Q: The target is a DUF465 domain-containing protein from Hyphomicrobiales: MILRKNCSLVDQRSVVTSEQEQADIRLELARLKQDHADFDAAIQAMIATGCDPLRIQRMKKKKLSCKDKMQQLEDRIIPDIIA

The starting antibody Fv, numbered sequentially along its heavy chain (HC) and light chain (LC), is: VH: EVQLVQSGAEVKKPGASVKVSCKASGYTFEDYTIHWVRQAPGQGLEWIGGIDPLLDTTKYRRKFQGRVTMTADTSTSTVYMELSSLRSEDTAVYYCTRSKFSLPTDSMYYWGQGTLVTVSS VL: DVQVTQSPSSLSASVGDRVTITCRSSQSLLNSKGNNYLSWYLHKPGKAPQLLIYGASSRASGVPDRFSGSGSGTDFTLTISSLQPEDFATYYCLQSRSSSPTFGQGTKVEIK

The predicted pose of the binder on its target:
């Protein structure tokens, strides 16, 4: 069998369906939810050990930024029919 | 006042890399993302990607994935965009611009002055 | 990717003319909360782009009243009610609904 050098697989660039965009958004949301939980856990540990207040505030800022980004991406999700 | 000041023009050979800086002032650097947009001669505007300096996260347009790297230095309030494996079609004016979110859904109101990158043999 | 296409690609007009530029998206830019992820920019050679309209219809700070945006979903319009000498430029729409925002190809407004 002879494989063609430039078969149509090279022409699959750039075509992204709305379902693929929704899957990408949901994946990024899952990553942000994990980051948010990790920052929350870090903040609790820093408070419990008496960490520098400025470092705690920076971590709280990161947690808030994750929340803001999650809300932005949620505005782009097409709700599931079972929702 | 908010300002984004970019590094000066660059001339590069094909295959080289270029690193353009964007120094921010007049606002809390970590509260906003920086995006990069370019315009090649005779072409329209093209979004390249963006960086969140607080979370140190990046998003790149697929065609630039693997060739572009964006970094932020909070101590100098500066973002860098490095584009590698340069080709002649990378000749363009490169702009940095500020946005509230990692996607440019908030207004891109503030822009750098632009940096001409010329790629020629 | 969501594609946006502007019409016309170029036009010639005189100071005082009403100018209308359209932007059509391959997918809806309207979310479930009623927000349209469409913005308009003005660009002149040697200068940075300038934001004119965001959210399809909201004028950016400092943008004159002669600029207005309208439309929703897939069809959007930028209108310049009375063209001024400083308005001769190239205009771009930008969709930001998808994870990879895209500009339209541009509409060049030239002096007649």
């Amino acid at each position: 069998m002879i494989l063609r050098k430039n078969c149509s697989l090279v022409d699959q660039r750039s075509v992204v369906t709305s379902e693929q965009e929704q899957a990408d958004i949901r994946l990024e949301l899952a990553r942000l939810k994990q980051d948010h939980a990790d920052f929350d856990a870090a903040i609790q540990a820093m408070i419990a050990t008496g960490c520098d207040p400025l470092r705690i505030q920076r971590m709280k800022k990161k947690k808030l930024s994750c929340k803001d980004k999650m809300q932005q991406l949620e505005d782009r999700i097409i709700p599931d029919i079972i929702a | 006042e908010v300002q984004l000041v970019q590094s000066g023009a660059e001339v590069k050979k094909p295959g080289a890399s270029v690193k353009v800086s964007c120094k921010a002032s007049g606002y809390t650097f970590e509260d906003y993302t920086i995006h990069w947009v370019r315009q090649a001669p005779g072409q329209g505007l093209e979004w390249i990607g963006g960086i969140d300096p607080l979370l140190d996260t990046t998003k790149y347009r697929r065609k630039f994935q693997g060739r572009v790297t964006m970094t932020a230095d909070t101590s100098t309030s500066t973002v860098y965009m490095e584009l590698s494996s340069l080709r002649s079609e990378d000749t363009a004016v490169y702009y940095c611009t500020r946005s509230k979110f990692s996607l440019p859904t908030d207004s891109m109101y503030y822009w750098g002055q632009g940096t001409l990158v010329t790629v020629s043999s | 990717d969501v594609q946006v296409t502007q019409s016309p690609s170029s036009l010639s007009a005189s100071v005082g003319d009403r100018v209308t530029i359209t932007c059509r998206s391959s997918q809806s830019l309207l979310n479930s909360k009623g927000n349209n992820y469409l913005s308009w920019y003005l660009h002149k050679p040697g200068k940075a782009p300038q934001l004119l309209i965001y959210g399809a219809s909201s004028r950016a700070s400092g943008v004159p009243d002669r600029f207005s945006g309208s439309g929703s979903g897939t069809d959007f319009t930028l209108t310049i009610s009375s063209l001024q000498p400083e308005d001769f430029a190239t205009y771009y729409c930008l969709q930001s609904r998808s994870s990879s925002p895209t500009f339209g190809q541009g509409t060049k407004v030239e002096i007649k």

A: Every structure and binding outcome here is a model's prediction, not a measurement.

Q: Should I expect HC L54Y to boost binding?

A: No, expect a decline. In the parent sequence, this CDR-H2 leucine rests against target K61 and K62, whose long hydrocarbon stems suit a nonpolar neighbour. Tyrosine may be too bulky, but the design has no reliable pose to confirm that.

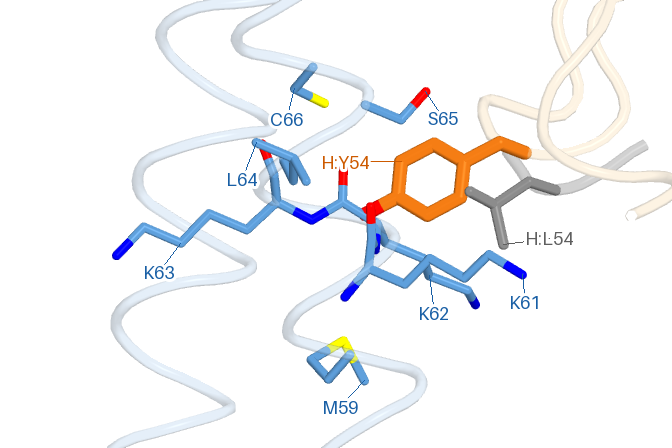
HC L54Y is overlaid on the parent pose near target K61 and K62, with the old side chain gray, the new one orange and target residues blue. Throughout, dashed lines are the polar contacts of just the one model drawn; the description keeps to bonds found in a majority of the models.

Q: Is LC N31H deleterious to binding of the target?

A: No, it is predicted to be neutral. The CDR-L1 asparagine lies against target D75 and hydrogen-bonds to its backbone. Histidine also touches and hydrogen-bonds to D75, apparently an even trade. The parent sequence stays.

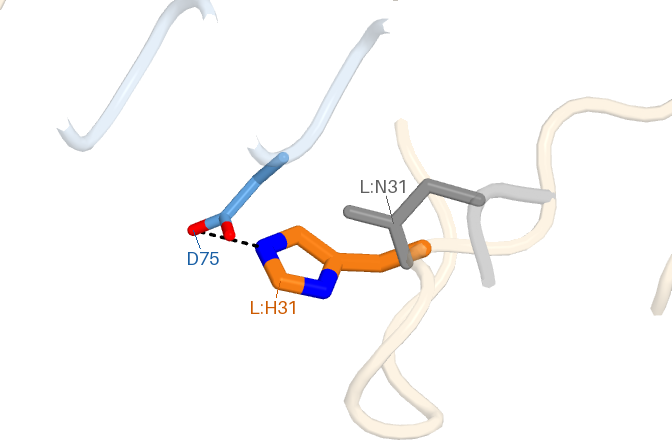
LC N31H is shown beside target D75.

Q: After HC L54A and LC S99G, how well does this binder bind?

A: Probably far less well than before. Alanine lacks most of the side chain that meets target K61 and K62, and glycine removes the CDR-L3 hydroxyl that bonds to target E21. No dependable pose emerges, and either loss could be responsible.

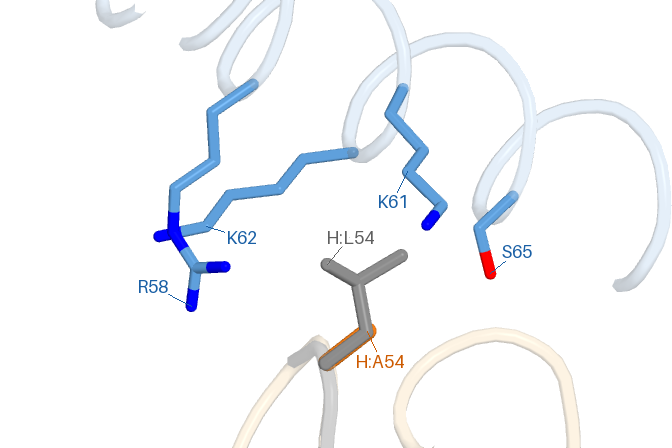
HC L54A is overlaid on the parent pose near target R58, K61, K62 and S65.

Q: Should I expect HC D52S to boost binding?

A: No, expect a steep decline. This CDR-H2 aspartate forms a salt bridge with target K69. The new pose is uncertain, but uncharged serine cannot make that bridge, which is the likely cost.

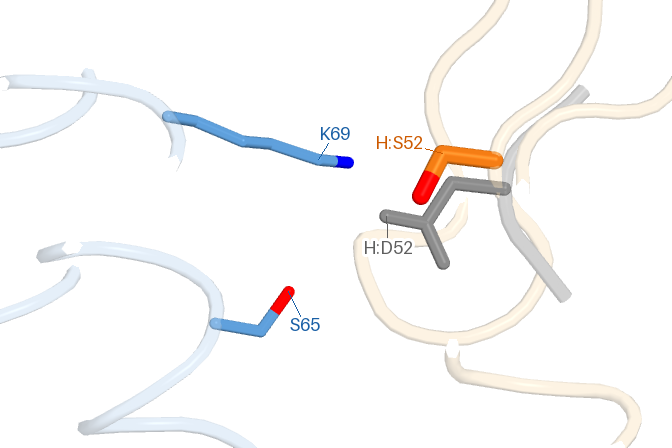
HC D52S is overlaid on the parent pose near target S65 and K69.

Q: Are HC D52E and LC N31Y together deleterious to binding?

A: Yes, they are predicted to be deleterious. Glutamate keeps the charge that pairs with target K69 but is longer, while tyrosine puts a large ring where asparagine meets target D75. With two mutations and no trustworthy pose, the cause stays open.

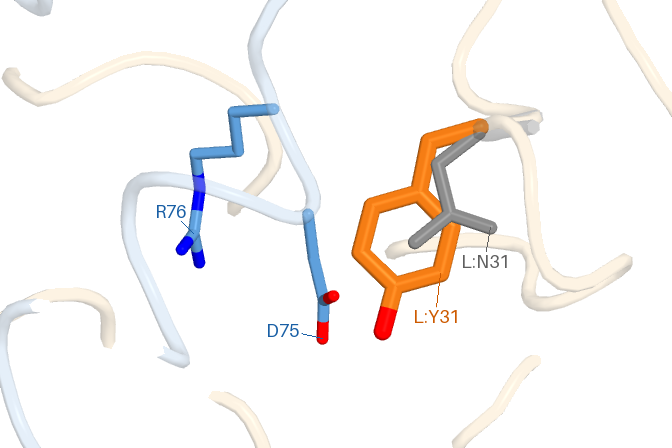
LC N31Y is overlaid on the parent pose near target D75 and R76.

Q: After HC D52F, how well does this binder bind?

A: Probably less well than before. Phenylalanine offers target K69 no negative charge, so the salt bridge presumably goes, though the model cannot place this design with confidence.

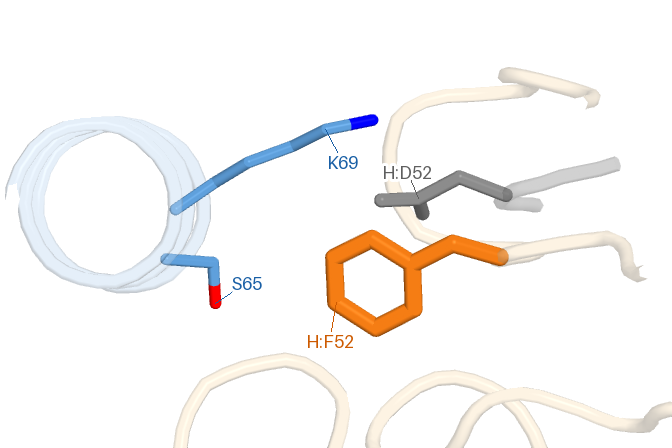
HC D52F is shown with target S65 and K69.

Q: Should I expect HC T33E to boost binding?

A: Yes, a boost is likely. The CDR-H1 threonine has no stable target contact, whereas glutamate joins HC D52 in salt-bridging target K69, plausibly explaining the gain. The pose also shifts: among other changes, LC Q27 and S32 gain hydrogen bonds to target E21 and D75, while LC Y37 and S96 lose contacts with target R76. This design becomes the parent sequence.

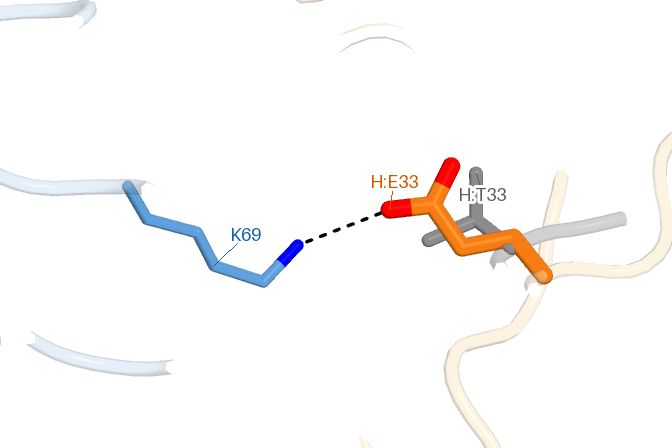
HC T33E is shown beside target K69.

Q: Are LC R97V and LC S99T deleterious to binding?

A: No; the pair is predicted to be advantageous. In CDR-L3, the arginine salt-bridges target D75 but sits close to the like charge of target R76. Valine gives up both interactions, still lies against R76 and hydrogen-bonds to it through the backbone. Threonine settles against target I25, where serine only grazes target E28 and R76.

Less repulsion and more nonpolar contact may both help, but the pose shifts too, and neither mutation can be credited alone. Both enter the parent sequence.

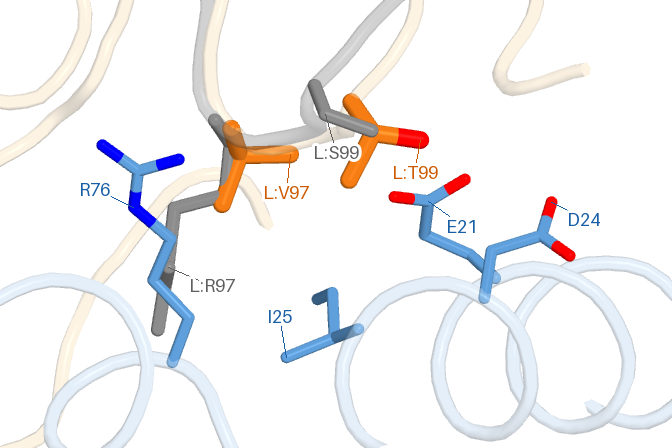
LC R97V and S99T are shown near target E21, D24, I25 and R76, with the old binder overlaid on the new pose.

Q: After HC L54Y and LC S32R, how well does this binder bind?

A: Probably far less well than before. Tyrosine keeps contact with target K61 and K62 and bonds to the backbone of target R58 and K62. Arginine, in CDR-L1, stays against target D75 and reaches the backbone of target I77. However, HC D31 loses its salt bridge to target K61, and HC K59 approaches the like charge of target R31. Tyrosine is the likelier culprit, given its decline alone.

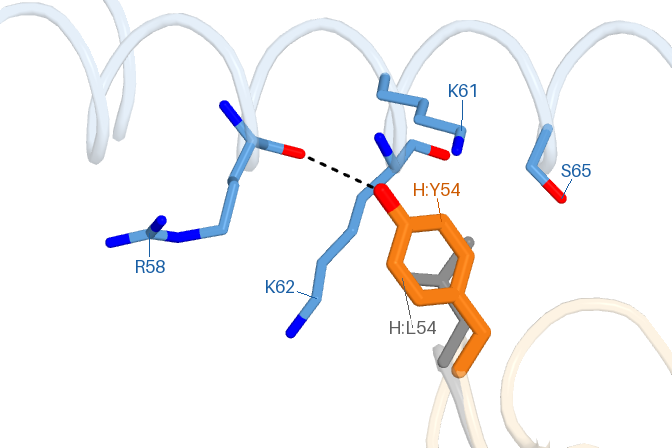
HC L54Y is shown with target R58, K61, K62 and S65.

Q: Should I expect HC L103S to boost binding?

A: No, expect no change. The CDR-H3 leucine leans on target Q72, which serine hardly reaches, and the hydrogen bonds around target R76 rearrange. That leucine contact seems dispensable. The parent sequence stays.

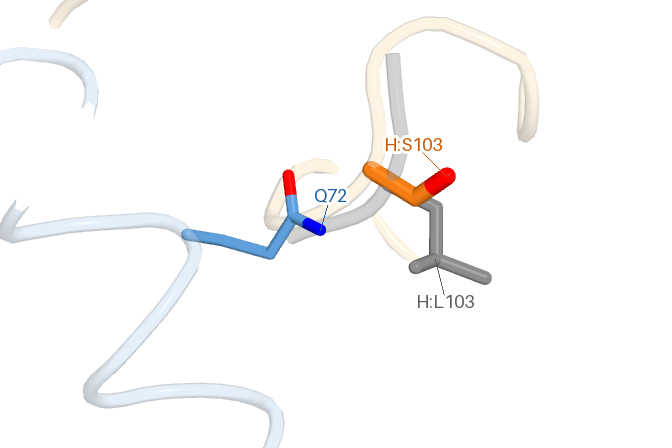
HC L103S is shown beside target Q72.

Q: Are HC S102D and LC S32R deleterious to binding?

A: No, they are predicted to be neutral. In CDR-H3, serine touches target Q72 and makes a backbone hydrogen bond to target R76; aspartate instead salt-bridges R76. Arginine adds contacts with target E74 and P79. Meanwhile HC F101 and LC Y37 lose hydrogen bonds to R76, perhaps cancelling the gains. Neither mutation is kept.

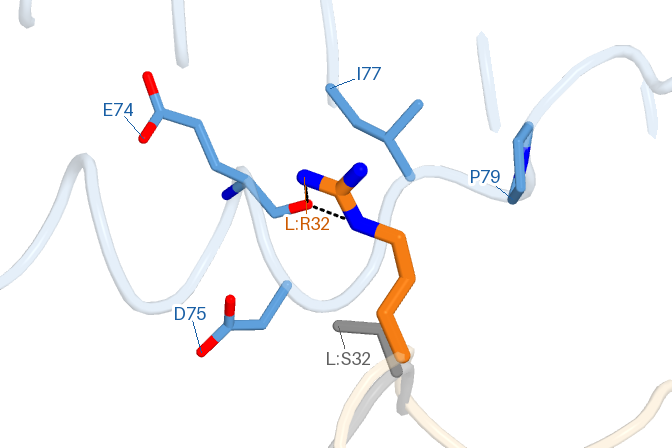
LC S32R is shown with target E74, D75, I77 and P79.

Q: After LC Y37P, how well does this binder bind?

A: Probably less well than before. This CDR-L1 tyrosine both lies against target R76 and hydrogen-bonds to it, while proline makes no lasting contact. HC F101 and S102 also lose their bonds to R76, so proline may disturb the neighbouring loop as well.

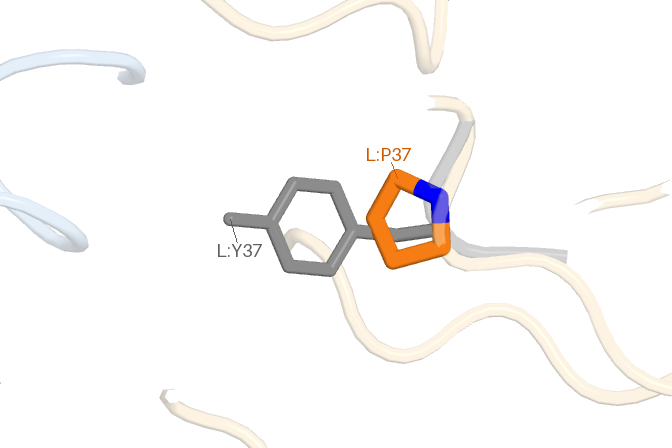
LC Y37P is shown with the old binder overlaid on the new pose and no target residue close enough to draw.

Q: Should I expect HC T57F and HC S102M to boost binding?

A: No, expect no change. In CDR-H2, phenylalanine reaches target L32 and D35, where threonine has no regular partner. Methionine keeps the backbone bond to target R76 but not serine's contact with target Q72, and HC L55 loses touch with target C66. Gains and losses may balance, and the parent sequence stays.

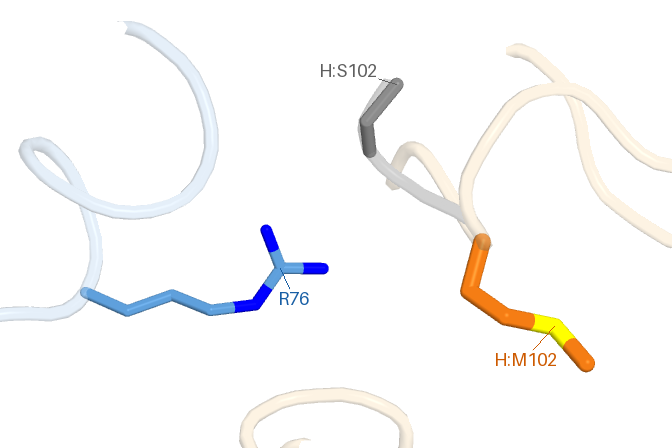
HC S102M is shown near target R76, with the old binder overlaid on the new pose.

Q: Are HC P104Q and LC V97F deleterious to binding?

A: No; they are predicted to be advantageous. The CDR-H3 proline only brushes target Q72, and glutamine has no consistent contact. Phenylalanine keeps valine's packing and backbone bond with target R76. LC S96 gains a bond to R76 as HC F101 and S102 lose theirs.

An aromatic ring can pair well with arginine, and removing proline may relax the loop, but the contacts do not clearly explain the gain. Both mutations join the parent sequence.

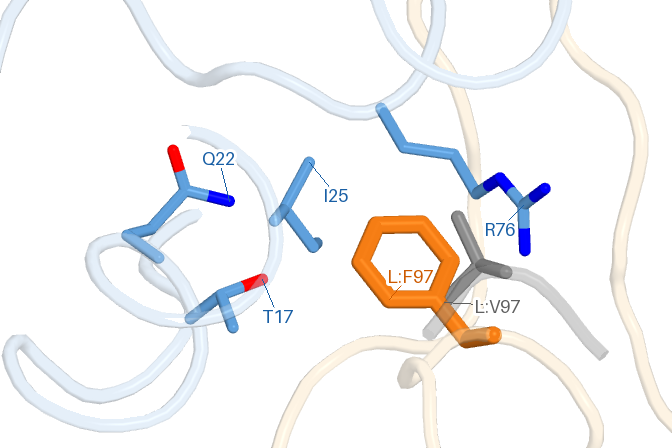
LC V97F is shown with target T17, Q22, I25 and R76.

Q: After HC D52E alone, how well does this binder bind?

A: Probably less well than before. Glutamate retains the salt bridge to target K69 and adds a hydrogen bond to target S65, but HC L55 loses its contact with K69. Length seems to matter here as well as charge.

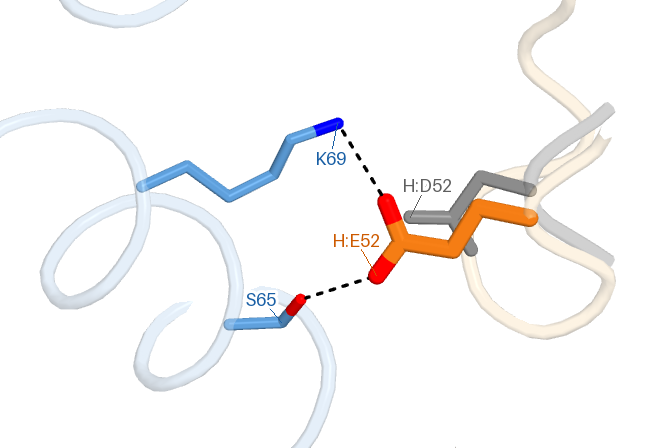
HC D52E is shown with target S65 and K69.

Q: Should I expect HC L54Q and HC S102H to boost binding?

A: No, expect a decline. Glutamine holds on to target K62 but drops leucine's contact with target K61, and histidine scarcely meets target Q72, where serine rests. HC E30 also loses its salt bridge to target R58. Other designs tolerate changes at HC 102, which points to the leucine's loss without proving it.

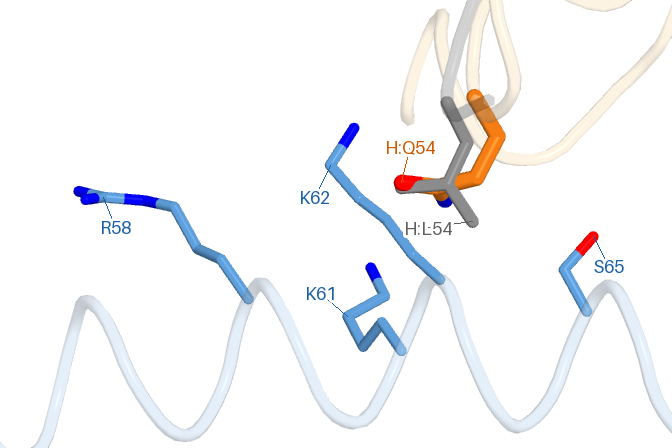
HC L54Q is shown with target R58, K61, K62 and S65.

Q: Is HC E33R deleterious to binding of the target?

A: Yes, it is predicted to be deleterious. The salt bridge with target K69 gives way to two positive charges side by side. Together with the gain over threonine, this suggests that the position needs an acid.

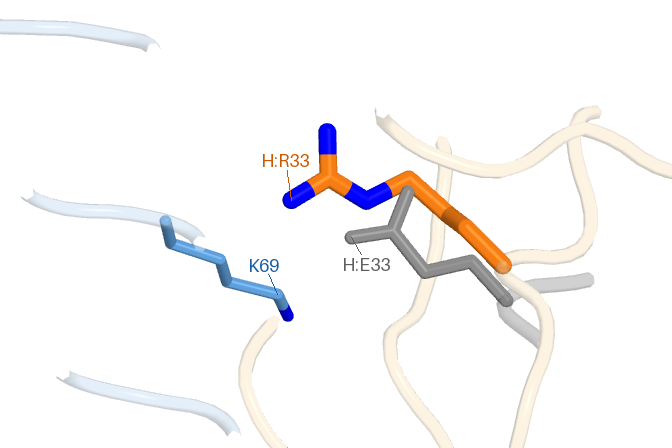
HC E33R is shown beside target K69.

Q: Which design comes out best overall?

A: The one carrying HC T33E and P104Q with LC R97F and S99T. It has a confidently modelled interface and is predicted to bind far better than the start: VH: EVQLVQSGAEVKKPGASVKVSCKASGYTFEDYEIHWVRQAPGQGLEWIGGIDPLLDTTKYRRKFQGRVTMTADTSTSTVYMELSSLRSEDTAVYYCTRSKFSLQTDSMYYWGQGTLVTVSS VL: DVQVTQSPSSLSASVGDRVTITCRSSQSLLNSKGNNYLSWYLHKPGKAPQLLIYGASSRASGVPDRFSGSGSGTDFTLTISSLQPEDFATYYCLQSFSTSPTFGQGTKVEIK

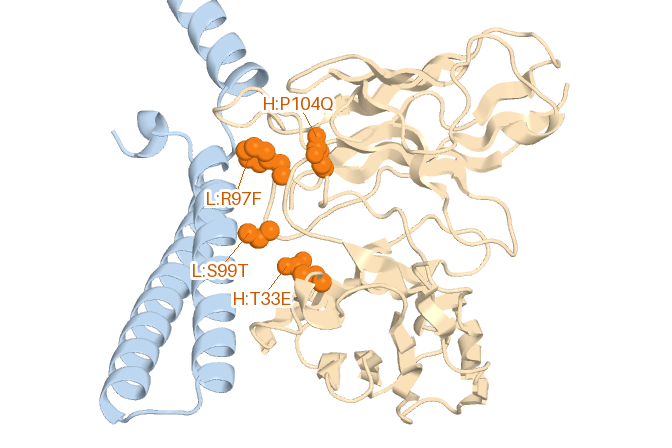
The whole complex shows the target in pale blue and the binder in pale orange, with side chains that differ from the start as orange spheres.

Q: What does this target want from a binder?

A: The predictions favor acids facing its basic helical surface: HC E30 at target R58, HC D31 at target K61, and both HC E33 and D52 at target K69, though only the last two are tested by mutation. Beside them, HC L54 and L55 supply nonpolar packing around target K62.

On the light chain, the favored design surrounds target D75 with LC N31, S32 and K33, sets aromatic LC Y37 and F97 against target R76, and puts LC T99 on target I25. The gains involving LC 97 and 99 come only from paired mutations. HC 102 and 103 look tolerant.

The predictions argue against replacing HC L54, changing HC D52 even to glutamate, and placing arginine at HC 33 or proline at LC 37. Extra contacts alone do not assure better predicted binding, especially when existing ones are lost in exchange.